# Substitutions in a nanobody against a HIRAN domain-containing protein

The target was a HIRAN domain-containing protein from Chromatiaceae: MSHPQRPAASVHEPCLDEAIIGRHLVIQRSRLAGFRHHEAPALLPALRAGSHLTLTAERDNPHDDDAVAIHWQGHMLGYLPRGENLVVARLLARQRRLSARIRRLVPDAEHNQRLQIEVLMH

The starting nanobody, numbered sequentially rather than by an antibody scheme: QVQLQESGGGLEQAGDSLRLSCAASGLTNIFGITGWFRQAPGKEREFVAYISWIGGRTYYTNSVKGRFTISRDNAKNTVYLQMNSLKPEDTAVYYCARTDYYTTDFSEEEVDYWGQGTQVTVSS

Predicted complex (target, then binder):
Amino acid sequence: MSHPQRPAASVHEPCLDEAIIGRHLVIQRSRLAGFRHHEAPALLPALRAGSHLTLTAERDNPHDDDAVAIHWQGHMLGYLPRGENLVVARLLARQRRLSARIRRLVPDAEHNQRLQIEVLMH
Amino acid sequence: QVQLQESGGGLEQAGDSLRLSCAASGLTNIFGITGWFRQAPGKEREFVAYISWIGGRTYYTNSVKGRFTISRDNAKNTVYLQMNSLKPEDTAVYYCARTDYYTTDFSEEEVDYWGQGTQVTVSS
């Protein structure tokens, strides 16, 4: 007995994140804070320009009410820098759809200069 | 397309004041930074000041702190540079500059749009 279904492999299947990214505006470019204190140094060889990142508002963070955490594939990479996180934190609080990606990697730089990200608004 | 138009340049005496304006047209978003660079004769262009559209964050190069004030009028899409206590070393062509995104690294490399420049000359 066959199960007719749409051929999954015959159509270009853009990731939902890719479709969202395709209709967006770059609103901010920032270096990553806290790089050396999380998983990012071990992950650096797998990171590339264009790698997709997620943004999480940490409004309960005891050190910064506006903290925005940055993850890659579920791994904590660091935060948007204090002093650069307010706009993104407020947009996330208003439930605006935001995403992020790696814009530039400089592996030999000082920790706070190794990774530049950009934030996109949809 | 974004266009930046400077105005307000001129000849002043040391110790006097001058206000530059940068009117923007064609803006497509509100997240950018607008600021000023200047180029003195025989020197490379240098950063002077910027202001962010959201939040109004300002930053000044050390040589103008306390003398220059950058401000904006969102309704007119215009940024101002109030230059007080002018010195002969402030003599330069002043360029308005803008990015379409927020950044604290406002360098020539990051600038998306430049104005044509306006001459400021300060005599002793």

All structures and outcomes here are computed predictions, and none was tested experimentally.

## Step 1: R57T

R57, in the binder's CDR2 loop, hydrogen-bonded to the backbone of target G83 and was replaced by the shorter, uncharged threonine. With R57T in place, the nanobody was predicted to bind about as before.

T57 made no lasting target contact, while binder E110 gained a salt bridge to target R104 and a hydrogen bond to target Q116. These may have offset the loss, or the original bond may have been worth little. The starting design remained the current lead.

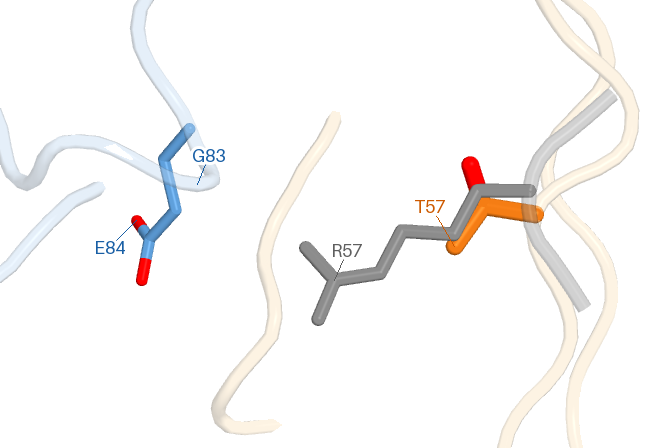
R57T beside target G83 and E84, with the old side chain gray, the new one orange and target residues blue. Each close-up shows one of several predicted models, with close polar atoms joined by dashes; the discussion ignores those that don't recur across predictions.

## Step 2: T104A

Binder T104, in CDR3, rested against target E84 and hydrogen-bonded to it. Alanine removed its hydroxyl and a methyl group. The binding prediction for T104A was a gain, and the variant became the current lead.

A104 still lay against E84, without the hydrogen bond. Polar groups must shed water to pair up, so the bond may not have repaid that cost.

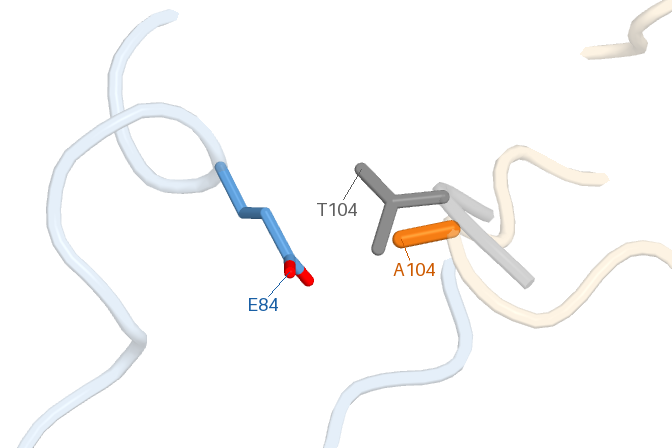
T104A with target E84.

## Step 3: T103S

Binder T103, in CDR3, only grazed target R29. Serine kept its hydroxyl but dropped its methyl group. For T103S, predicted binding went down, and the substitution was set aside.

S103 grazed R29 too, so the contacts did not explain the loss. Threonine's branched side chain may have helped hold the loop in shape.

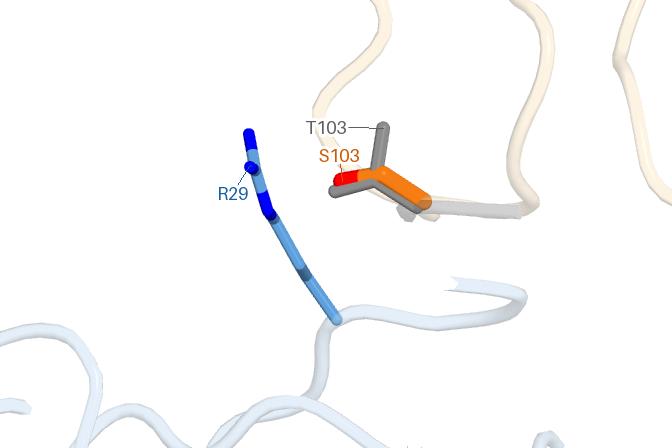
T103S with target R29.

## Step 4: Y101F

Binder Y101, in CDR3, lay against target V26, I27 and R29 and hydrogen-bonded to R29. Phenylalanine removed only its hydroxyl. In the Y101F variant, the modelled interaction was roughly preserved, and the current lead stood.

F101 lost the hydrogen bond but covered the same three residues, suggesting that the ring did most of the work.

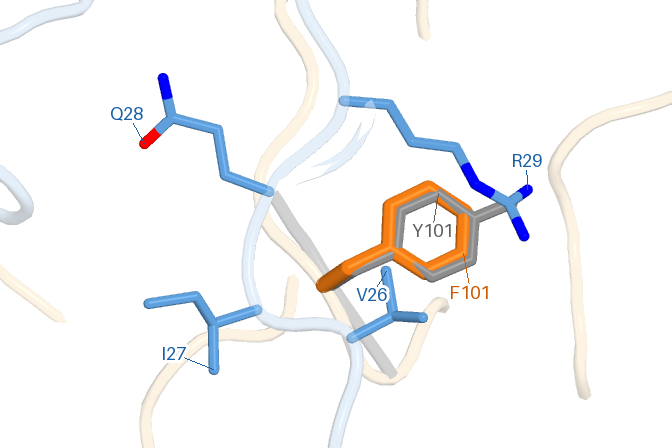
Y101F with target V26, I27, Q28 and R29.

## Step 5: Y102F

Binder Y102, in CDR3, formed backbone-to-backbone hydrogen bonds with target I27 and R29 and leaned on target Q28 and E84. Once it became phenylalanine, the nanobody was predicted to bind more tightly, making T104A+Y102F the current lead.

F102 retained all those contacts, so they offered no direct explanation. Perhaps the hydroxyl had been partly buried without a good partner.

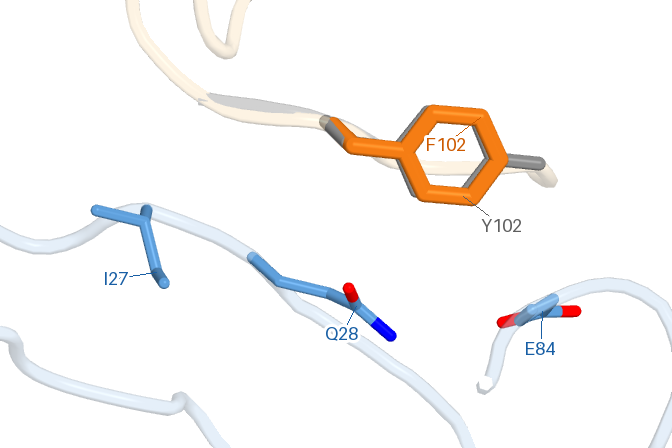
Y102F with target I27, Q28 and E84.

## Step 6: I54T

Binder I54, in CDR2, sat against V87 in a target helix and was changed to the smaller, more polar threonine. The computed result for I54T was a loss of binding, so isoleucine stayed.

T54 scarcely reached V87. Elsewhere, binder N29 gained a hydrogen bond to the backbone of target V26, and binder E110 lost a salt bridge with target R103. Poorer hydrophobic packing on V87 was a likely cause, though the lost bridge may have contributed.

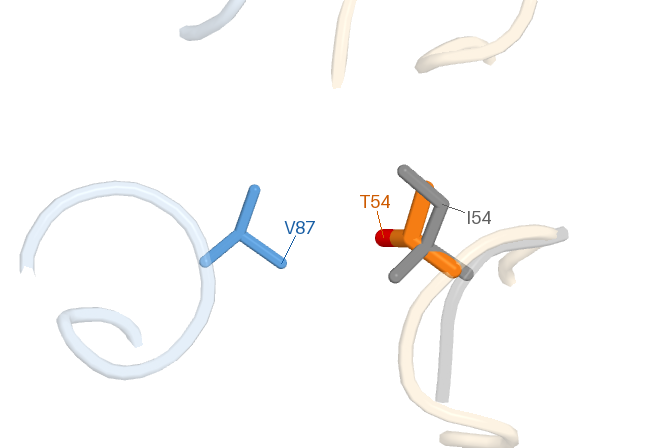
I54T with target V87.

## Step 7: G55T

Binder G55, in CDR2, had no persistent contact with the target. Threonine gave it a small, branched side chain. Predicted binding rose with G55T, and the current lead became T104A+Y102F+G55T.

T55 brushed target V87. That light touch may have helped, as may a stiffer loop, since threonine allows far fewer backbone shapes than glycine.

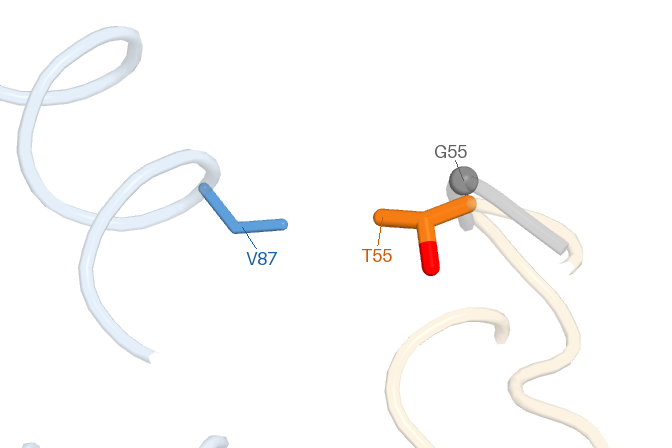
G55T with target V87.

## Step 8: Y101F

Phenylalanine was tried again at binder Y101, which still covered target V26, I27 and R29 and hydrogen-bonded to R29. In this variant, the predicted interaction was about unchanged, and the current lead kept its tyrosine.

F101 again held the packing without the hydrogen bond, so the hydroxyl appeared dispensable in both backgrounds.

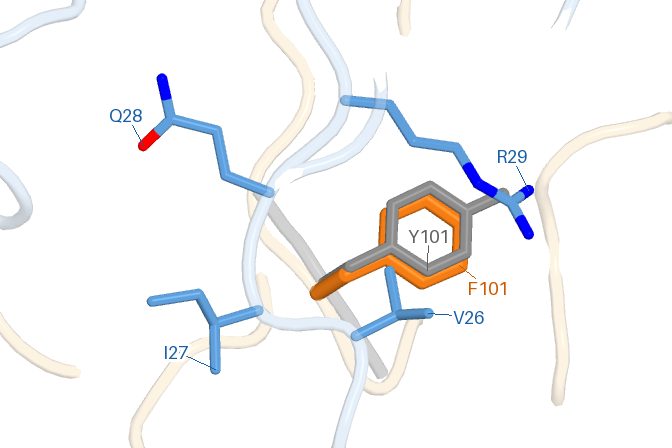
Y101F beside target V26, I27, Q28 and R29.

## Step 9: F102L

Binder F102 paired its backbone with target I27 and R29 and contacted target Q28 and E84. Leucine kept the position hydrophobic but removed the ring. With F102L, the nanobody was predicted to bind more loosely, and phenylalanine was retained.

L102 preserved the backbone bonds and the Q28 contact but met target V87 instead of E84. The binder shifted on the target, and its N29 settled against target L25. The flat ring probably seated the loop better than a branched side chain could.

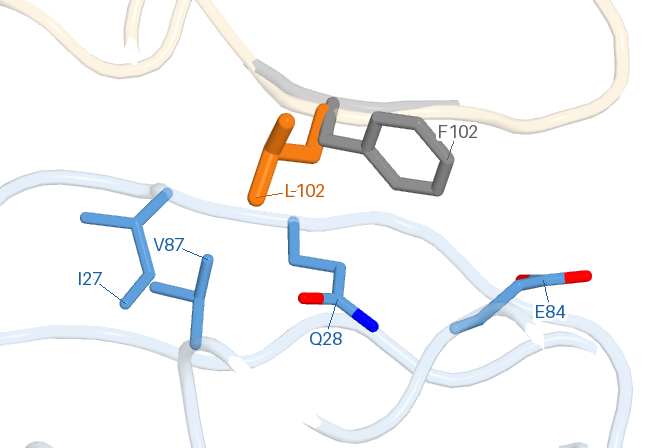
F102L with target I27, Q28, E84 and V87.

## Step 10: Y101R

Binder Y101, lying across target V26, I27 and R29, was replaced by flexible, positively charged arginine. The binding prediction for Y101R was a large loss, and it was not carried forward.

The variant could not be placed reliably on the target, leaving its contacts unknown. Losing the aromatic ring was a plausible cause, perhaps worsened by repulsion from target R29.

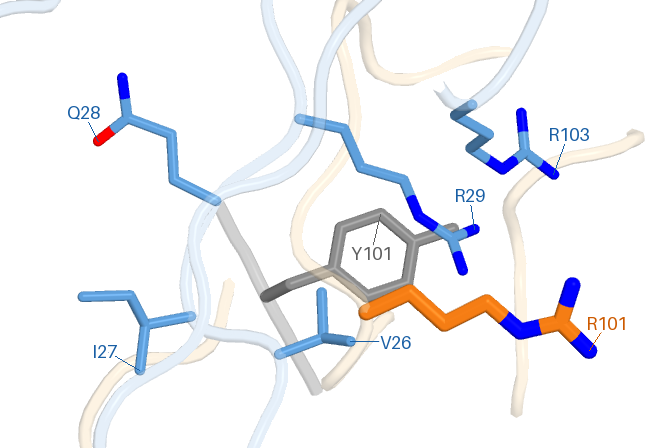
Y101R laid onto the earlier design's pose, with target V26, I27, Q28, R29 and R103.

## Step 11: D100L

Binder D100, in CDR3, made only glancing contact with target V26. Leucine swapped its negative charge for a hydrophobic group. For D100L, predicted binding fell sharply, and aspartate stayed.

L100 touched V26 just as lightly, so the contacts left the drop unexplained. Aspartate may have supported the shape of CDR3 or complemented this arginine-rich face of the target from a distance.

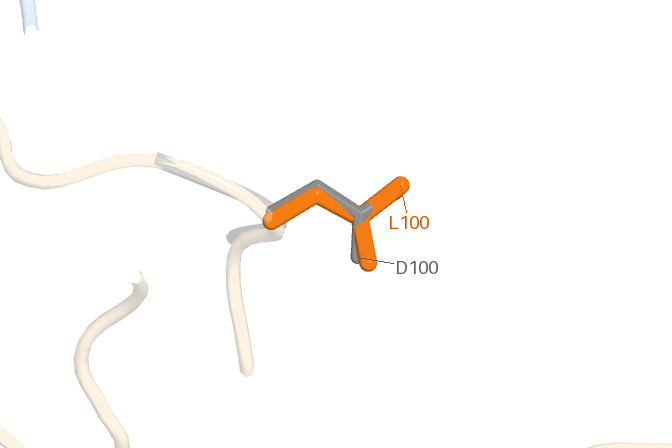
D100L, with no target residue close enough to be drawn.

## Step 12: R57T

Binder R57 still hydrogen-bonded to the backbone of target G83 when threonine was tried again. In the R57T variant, the computed interaction was essentially preserved, and the current lead did not change.

T57 again had no stable target contact, and this time no new contacts appeared elsewhere. That favored the view that the G83 bond contributed little.

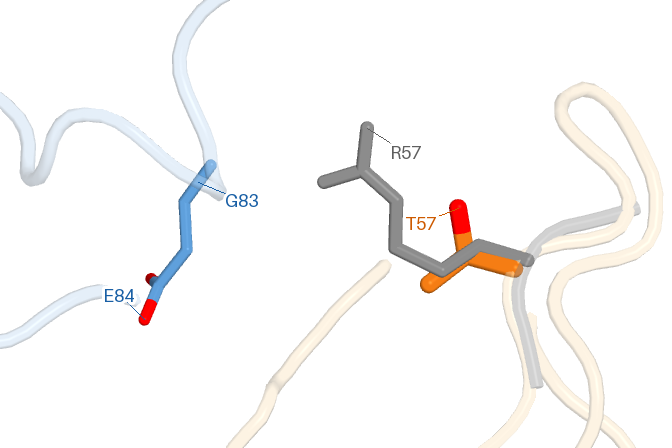
R57T with target G83 and E84.

## Step 13: Y101S

Serine at binder Y101 offered a hydroxyl without the ring that covered target V26, I27 and R29. With Y101S in place, the nanobody was predicted to bind far more loosely, and the variant was dropped.

No dependable binding arrangement emerged. Read alongside Y101F, the result suggested that a hydroxyl could not stand in for the ring's broad packing surface.

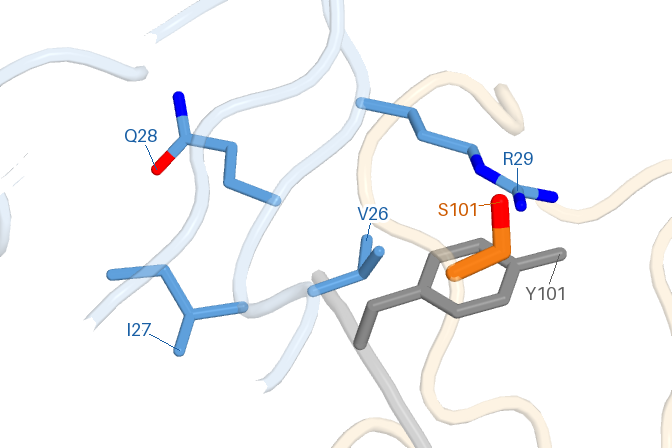
Y101S laid onto the earlier design's pose, with target V26, I27, Q28 and R29.

## Step 14: Y101E

Glutamate put a negative charge where binder Y101 had met target V26, I27 and the positively charged R29. The computed result for Y101E was a large loss of binding, leaving the current lead in place.

This variant's placement was also too uncertain to assign contacts. Since positive, neutral and negative replacements had all fared badly, the missing ring was the simplest shared explanation.

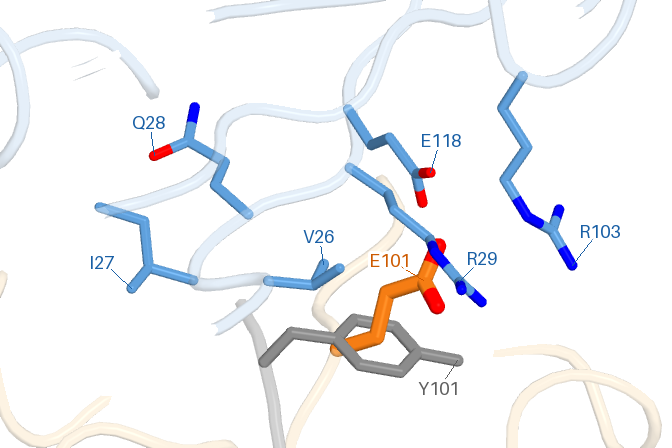
Y101E laid onto the earlier design's pose, with target V26, I27, Q28, R29, R103 and E118.

## Step 15: E110R

Binder E110, in CDR3, formed salt bridges with target R29 and R103. Arginine reversed its charge. Predicted binding went down for E110R, so glutamate was kept.

R110 lost both bridges and sat near target R104. Attraction had probably given way to repulsion between like charges.

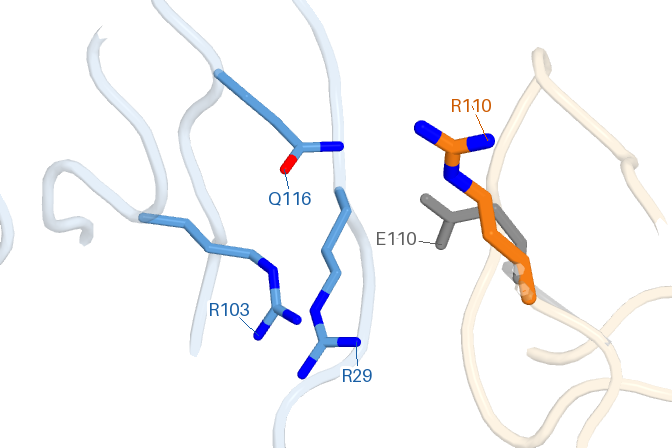
E110R with target R29, R103 and Q116.

## The final design: G55T+Y102F+T104A

The best design carried three substitutions. It was predicted to bind far better than the starting nanobody, and its interface was modelled with confidence.

Its sequence was: QVQLQESGGGLEQAGDSLRLSCAASGLTNIFGITGWFRQAPGKEREFVAYISWITGRTYYTNSVKGRFTISRDNAKNTVYLQMNSLKPEDTAVYYCARTDYFTADFSEEEVDYWGQGTQVTVSS

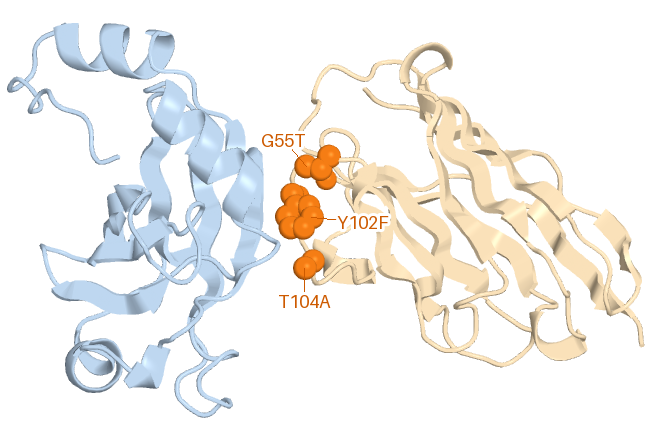
The final complex, with the target pale blue, the binder pale orange and the side chains changed by G55T+Y102F+T104A as orange spheres.

## What this target wants from a binder

The predictions favored a CDR3 laid along the target strand from V26 to R29, with aromatic rings at binder positions 101 and 102. Tyrosine or phenylalanine served at 101. Phenylalanine did best of those tried at 102, where the backbone paired with the strand. Around them, the preferred binder residues were D100, T103 and a small A104.

Acidic side chains suited the target's arginines: binder E110 paired with target R29 and R103, and binder D105 with target R31. Binder F31 covered a hydrophobic patch of target L25, I27, V87 and M121, although neither F31 nor D105 was varied. In CDR2, the predictions favored hydrophobic I54 and threonine over glycine at 55, both near target V87, while 57 accepted arginine or threonine.

The changes predicted to be worth avoiding in the binder were removing either ring, especially at 101, putting leucine at 100, reversing the charge at 110, and trimming I54 to threonine or T103 to serine.